Designing a nanobody against a bacterial DUF5659 protein

An aspartate on a strand, just past a pair of loop glycines, marks this site on a bacterial DUF5659 domain-containing protein, and helices supply much of the remaining surface. The structures and binding effects described here are computed estimates, and only experiments could confirm them.

Target sequence: MAASSLETTDIFRGAFFMCMGGDLADIRFRTNGKQIATFSFTGEDLQKHDLAYRNGRALVNPLQFREALNHLRDILFERLRKQQSQRNEMRYDRKRKDKRHQAYSRY

Starting nanobody (VHH): QVQLQESGGGLVQPGGSLRLSCAASGFTSNIWMMRWYRQAPGEEREFVAFIFWRLGSANYADSVKGRFTISRDNGKNTLYLQMNSLKPEDTAVYFCVATDKSGNKSWGQGTQVTVSS

In silico complex, binder last:
Amino acid sequence: MAASSLETTDIFRGAFFMCMGGDLADIRFRTNGKQIATFSFTGEDLQKHDLAYRNGRALVNPLQFREALNHLRDILFERLRKQQSQRNEMRYDRKRKDKRHQAYSRY
Amino acid sequence: QVQLQESGGGLVQPGGSLRLSCAASGFTSNIWMMRWYRQAPGEEREFVAFIFWRLGSANYADSVKGRFTISRDNGKNTLYLQMNSLKPEDTAVYFCVATDKSGNKSWGQGTQVTVSS
Repeated sequence: MAASSLETTDIFRGAFFMCMGGDLADIRFRTNGKQIATFSFTGEDLQKHDLAYRNGRALVNPLQFREALNHLRDILFERLRKQQSQRNEMRYDRKRKDKRHQAYSRY
Repeated sequence: QVQLQESGGGLVQPGGSLRLSCAASGFTSNIWMMRWYRQAPGEEREFVAFIFWRLGSANYADSVKGRFTISRDNGKNTLYLQMNSLKPEDTAVYFCVATDKSGNKSWGQGTQVTVSS
């Protein structure tokens, strides 16, 4: 049988799929005024796992869930950084006018 | 960028045991999880078990639960599959698969397990 696939914009649902052995296949962004990430997963029995999740019957190891969530967030932020860098390279004027305009991250 | 080499396959009688090994080399610091799959002739690959590399939590296909144990040794970068109470239907080529923290997969070449009287 062909591998099943599911998409979600819910990063917690995505982390659950990873705990069940799902593979992140892609992250797709929509830019209609704000960044919305859609996570695509493939794996064994994803539809059954998703049903358990949606019905409130999913069980996970909480440490593994935390690690999966952190992992998915790290991938997301890496993809966002690449996208932002590409966008910044396309801006031709603003970077030349003020070096102090670069954002300073408190974190 | 991870290279995988399986070993430990062979011929065994029903009820016997084997231990498979999968040695990982290359960029092993990025391993997220590892899996065993198996493939019998004329059939699609079948999931057997997976283990998350850092925490060691594991899961199994129903068909092997209670008989097979997946484990790893982070110090040796080696994945194991202890197979007990082997049955003829466990006959297959067994593949080791690593998924890294970027989602990239690496496959081993496989090791043959044959369970026959």

Residues are numbered sequentially along each chain, without an antibody numbering scheme. All mutations are in the binder, and target residues are identified as such. Each mutant is built on and compared with the running best, initially the starting nanobody.

1. What does R35->G/F52->G do? Prediction: Binding is expected to be much weaker, and no reliable pose emerges. In CDR1, R35 forms a salt bridge with target D23 and a hydrogen bond to the target G21 backbone, while F52 in CDR2 rests against target C19 and Q64. Glycines offer no side chains for either job.

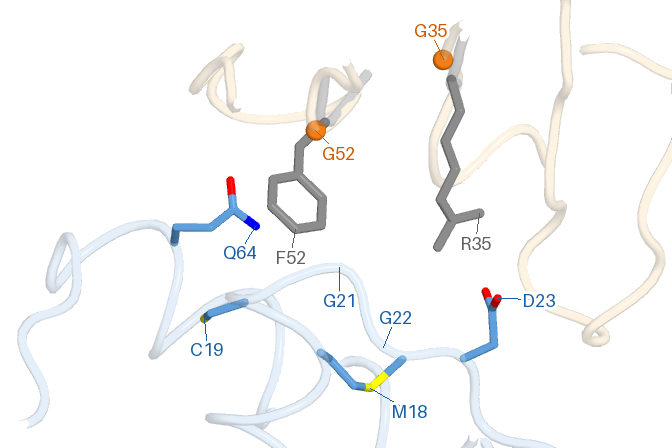
R35->G/F52->G is laid onto the earlier pose near target C19, G21, D23 and Q64, with old side chains gray, new ones orange and target residues blue. Here and below, any dashes link polar atoms that lie close in one sampled model; the description keeps to bonds found in a majority of the models.

2. How does F52->H fare? Prediction: It is predicted to impair binding severely. Histidine keeps the contact with target Q64 and hydrogen-bonds to target E67, but leaves target C19. A polar ring may be a poor fit beside the cysteine.

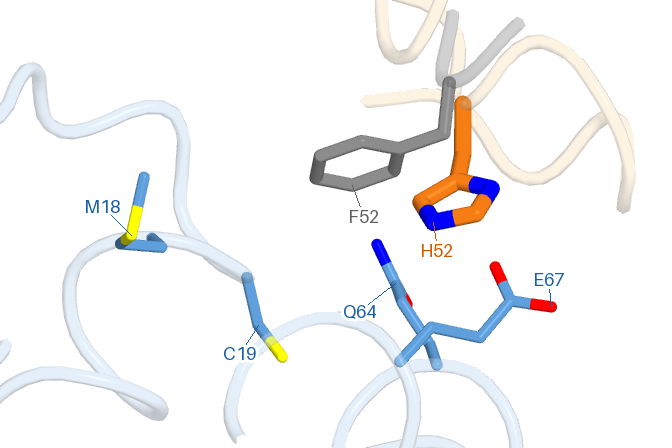
F52->H is shown with target C19, Q64 and E67.

3. What follows from S57->G/T99->V? Prediction: The predicted effect is negative. Glycine at CDR2 position 57 loses the hydrogen bond to target Q64, and valine in CDR3 gives up a marginal contact with target D23. Binder R54 also stops packing against target E67, so several losses could contribute.

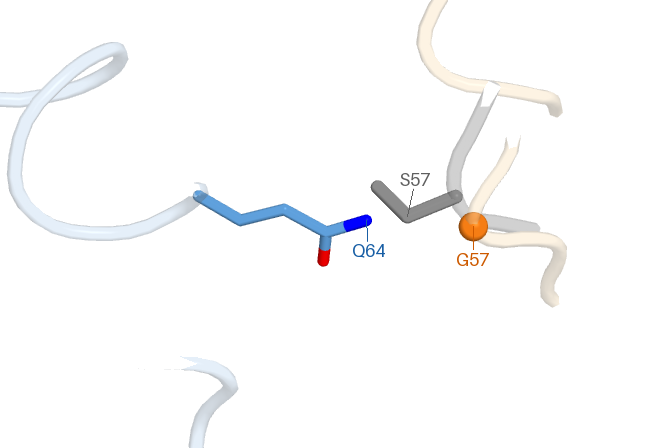
S57->G is shown with target Q64.

4. And F52->G/S57->T? Prediction: Expected affinity falls. G52 no longer reaches target C19 or Q64, and T57, despite retaining a hydroxyl, only grazes target N61 and Q64. Both positions thus lose their hold on the glutamine.

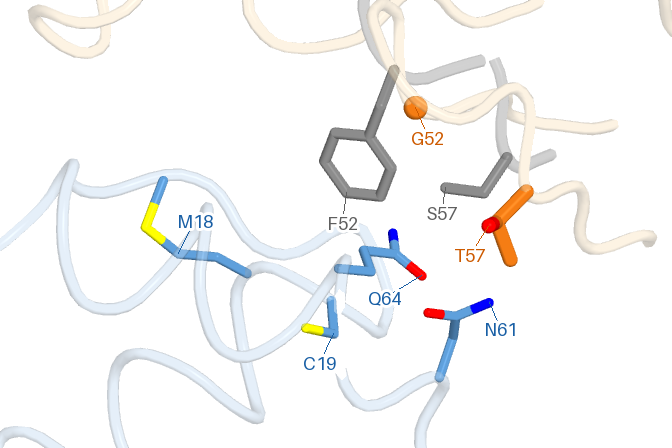
F52->G/S57->T is shown with target C19, N61 and Q64.

5. What happens with R35->K/K105->R? Prediction: Predicted binding is stronger, and this mutant becomes the running best. K35 preserves the bonds to target G21 and D23. In CDR3, R105 keeps a salt bridge to that aspartate and now also packs against it. Its broad guanidinium group may help, though neither mutation is tested alone.

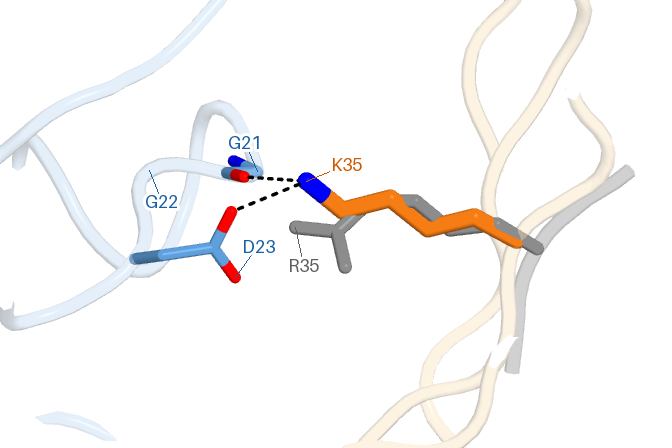
R35->K is shown with target G21, G22 and D23.

6. How does L55->I/S57->Y compare? Prediction: This pair is expected to reduce affinity. Isoleucine in CDR2 meets the same target residues as leucine: L63, Q64 and E67. Tyrosine trades the hydrogen bond to target Q64 for packing against target N61, perhaps because it is too long for serine's role.

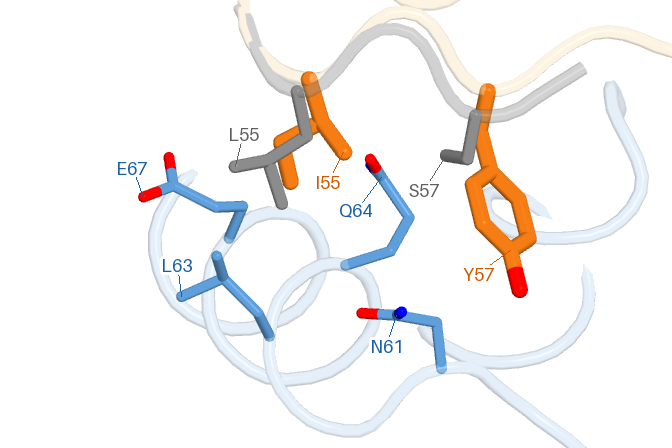
L55->I/S57->Y is shown with target N61, L63, Q64 and E67.

7. What is the effect of W32->F/K35->G? Prediction: Predicted binding is weaker. In CDR1, W32 spans target E67, A68 and H71, whereas the smaller ring misses A68. Glycine gives up the bonds to target G21 and D23. The pose also shifts, bringing binder E46 near target E44, where like charges may repel.

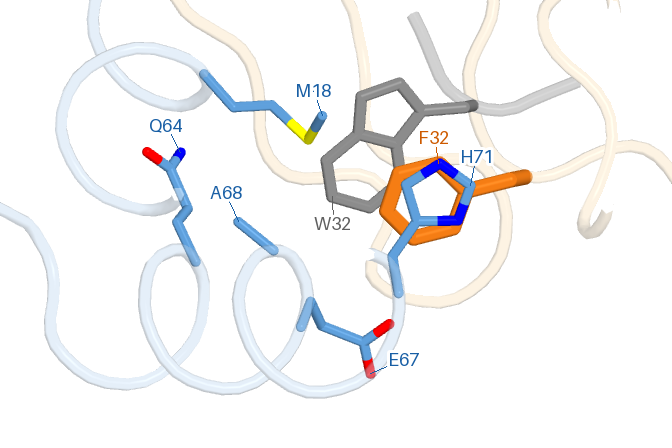
W32->F is shown with target E67, A68 and H71.

8. What about F50->S/K101->Y? Prediction: The predicted effect is strongly negative. F50 in CDR2 covers target M20 and G21, while serine just brushes G21, probably leaving nonpolar surface unfilled. In CDR3, a backbone hydrogen bond from position 101 to target H71 gives way to glancing tyrosine contacts with target E67, H71 and I75.

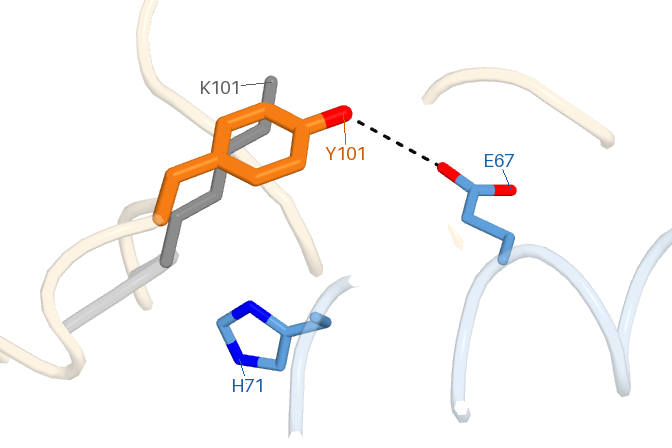
K101->Y is shown with target E67 and H71.

9. What results from M33->H/F50->L? Prediction: The mutant is predicted to impair binding. Histidine in CDR1 exchanges packing against target G21 for a hydrogen bond to target D23, and binder N59 gains one to the target C19 backbone. These apparently fail to offset leucine's scant contact with target M20 and G21 and the loss of binder R105's packing against the aspartate.

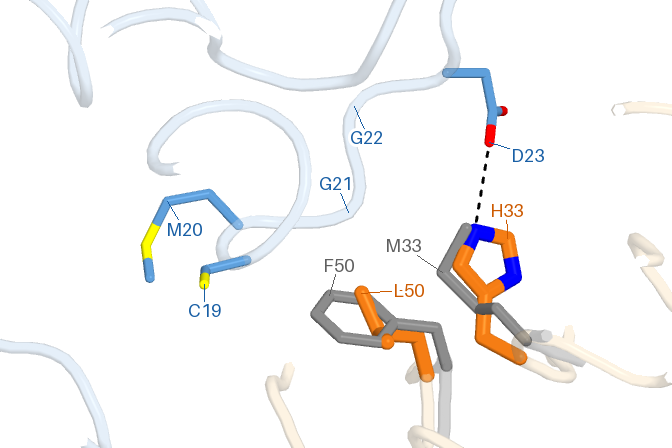
M33->H/F50->L is shown with target M20, G21 and D23.

10. What does W32->L do by itself? Prediction: Expected affinity drops sharply, and the complex cannot be modelled with confidence. This single mutation suggests that the helix face at target E67, A68 and H71 needs a broader surface than leucine provides.

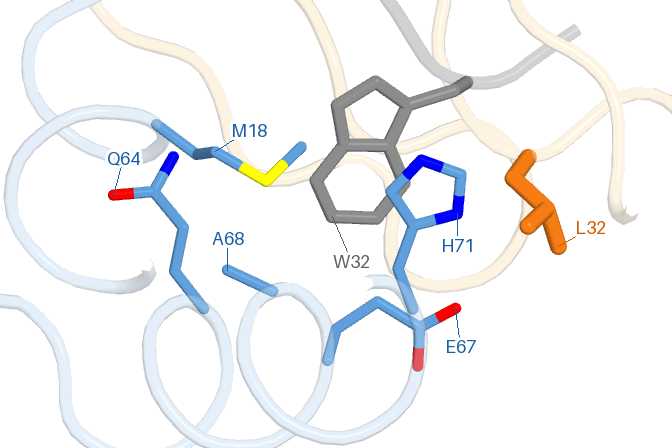
W32->L is shown with target E67, A68 and H71.

11. How does F52->L fare? Prediction: It is expected to enhance affinity and is carried forward. Leucine still packs against target C19 and Q64, while binder W32 gains target M18 and binder K101 switches from hydrogen bonding to packing at target H71. Binder L55 leaves target E67, and binder S57 loses its bond to Q64. A compact nonpolar side chain may let its neighbours settle better overall.

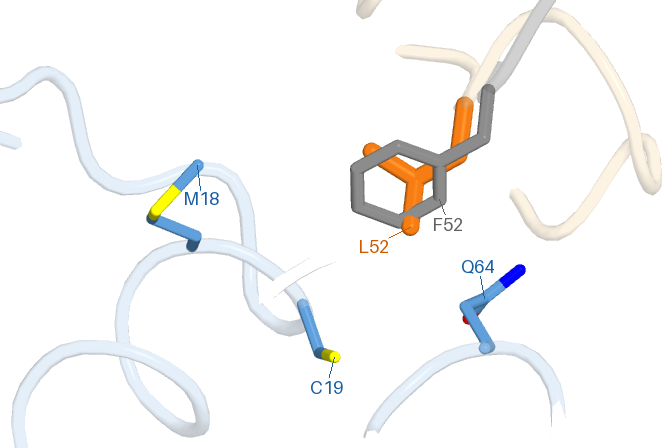
F52->L is shown with target M18, C19 and Q64.

12. What follows from L52->F/R54->G? Prediction: The predicted effect is negative. Glycine removes CDR2's R54 salt bridge and packing with target E67, and the restored phenylalanine takes over target M18 from binder W32. Since undoing mutant 11 could itself explain the decline, the arginine's share is uncertain.

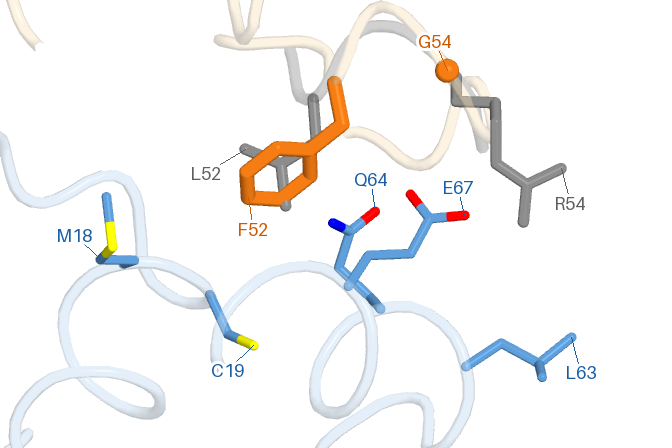
L52->F/R54->G is shown with target M18, C19, Q64 and E67.

13. How does M33->A/L55->F compare? Prediction: Predicted binding is far weaker. Alanine cannot reach target G21 as methionine does, while F55 keeps target L63 and Q64 and adds E67. Lost packing or an awkwardly bulky ring could be responsible, but the contacts hardly explain so large a decline.

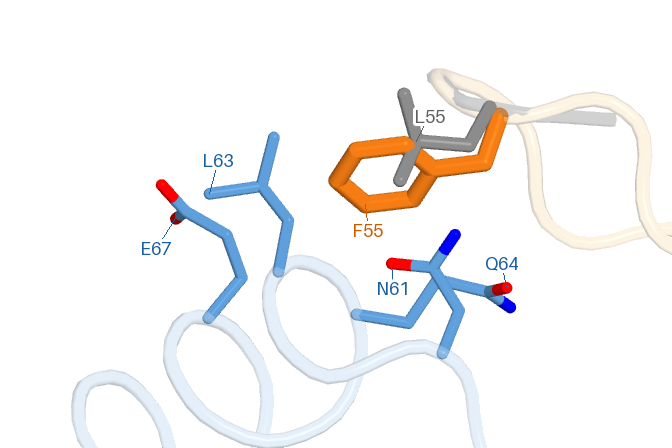
L55->F is shown with target L63, Q64 and E67.

14. What happens with R54->K/S102->I? Prediction: These mutations are expected to reduce affinity. Lysine retains the salt bridge to target E67 but lacks arginine's packing there, hinting that shape matters alongside charge. In CDR3, isoleucine merely skims target I75, as serine does.

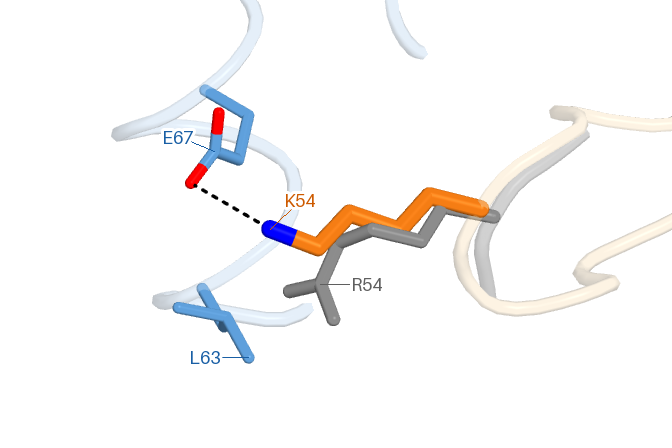
R54->K is shown with target L63 and E67.

15. And W32->F/M33->S? Prediction: The predicted effect is large and negative, with no dependable pose. Shrinking both neighbours probably undermines tryptophan's coverage of target M18, E67, A68 and H71 together with methionine's contact at target G21.

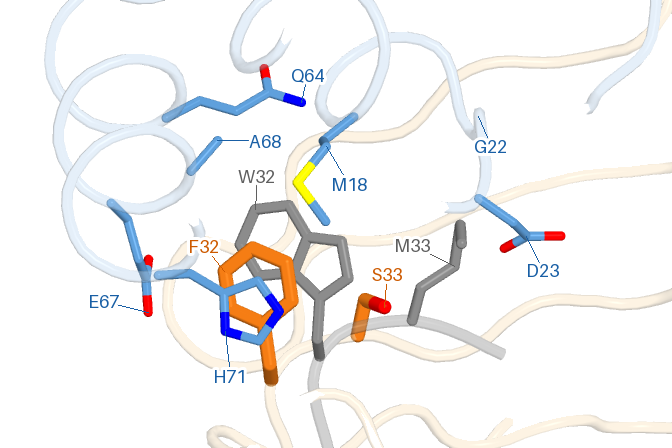
W32->F/M33->S is shown with target M18, D23, E67, A68 and H71.

16. What results from M33->S/K35->L? Prediction: The pair is predicted to impair binding greatly, leaving the pose uncertain. Serine is probably too short to rest against target G21, and leucine can supply neither lysine's hydrogen bond to that backbone nor its charge for target D23.

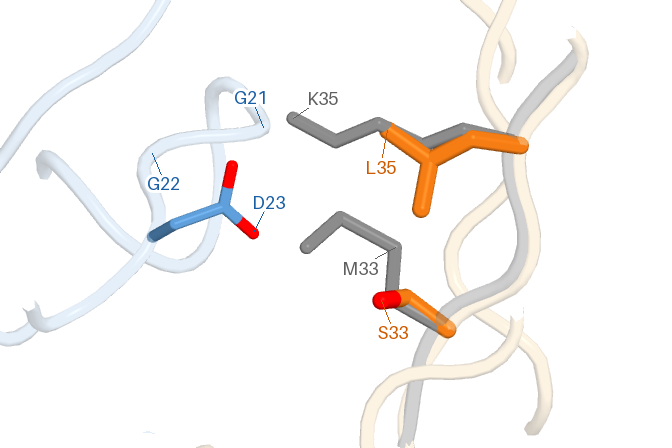
M33->S/K35->L is laid onto the earlier pose beside target G21, G22 and D23.

17. What does A58->S/T99->L do? Prediction: The predicted effect is positive, making this the running best. CDR2 position 58, previously without a steady contact, makes a backbone hydrogen bond to target Q64, while L99 loses threonine's faint contact with target D23. The pose shifts: binder framework Y37 hydrogen-bonds to D23, binder F47 moves from target E44 to G21, binder F50 moves from target M20 to C19, and binder M33 leaves G21. The benefit may come from this reseating and cannot be assigned to either mutation.

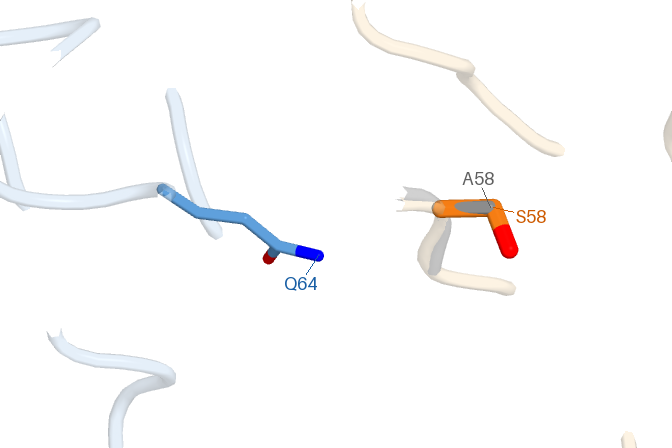
A58->S is shown with target Q64, with the old binder laid onto the new pose.

18. What is the effect of N59->D/R105->G? Prediction: Expected affinity is far lower, and no trustworthy pose is found. N59 in CDR2 hydrogen-bonds to the target C19 backbone, and aspartate lacks its donor group. Glycine removes R105's salt bridge and packing with target D23.

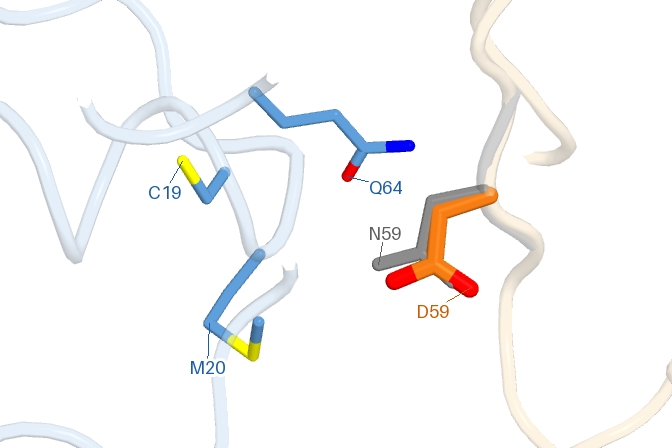
N59->D is laid onto the earlier pose beside target C19, M20 and Q64.

The best design overall is mutant 17, which carries R35->K/F52->L/A58->S/T99->L/K105->R. Its interface is modelled with confidence, and its predicted binding is much stronger than the starting nanobody's.

Final nanobody: QVQLQESGGGLVQPGGSLRLSCAASGFTSNIWMMKWYRQAPGEEREFVAFILWRLGSSNYADSVKGRFTISRDNGKNTLYLQMNSLKPEDTAVYFCVALDKSGNRSWGQGTQVTVSS

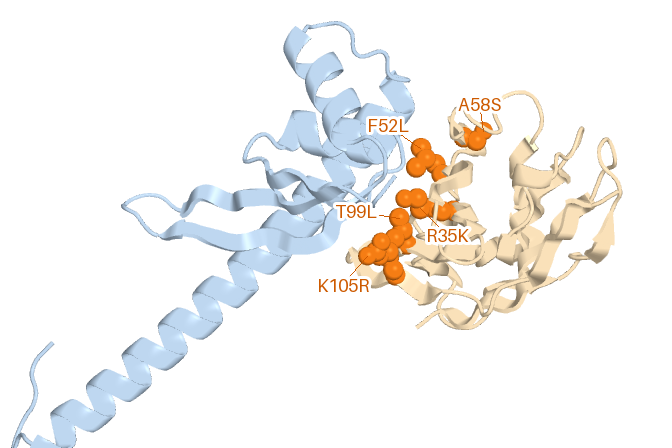
The final complex has the target in pale blue, the binder in pale orange and side chains that differ from the start as orange spheres.

For this target, the predictions favor positive charges around its D23, supplied by binder K35 and R105, with a hydrogen bond from binder Y37. They favor a broad tryptophan at binder position 32 across target M18, E67, A68 and H71. Nonpolar packing comes from binder F47 at target G21, F50 at target C19 and Q64, L52 at target Q64 and E67, and L55 at target L63 and E67. Small polar binder residues complete the interface, with S57 and the S58 backbone bonding to target Q64, and N59 to the target C19 backbone.

The predictions argue against leucine at binder position 32 and histidine at 52, each tested alone. Evidence from paired mutations also discourages removing the charge at 35 or 105, shrinking F50, and replacing M33, R54 or S57.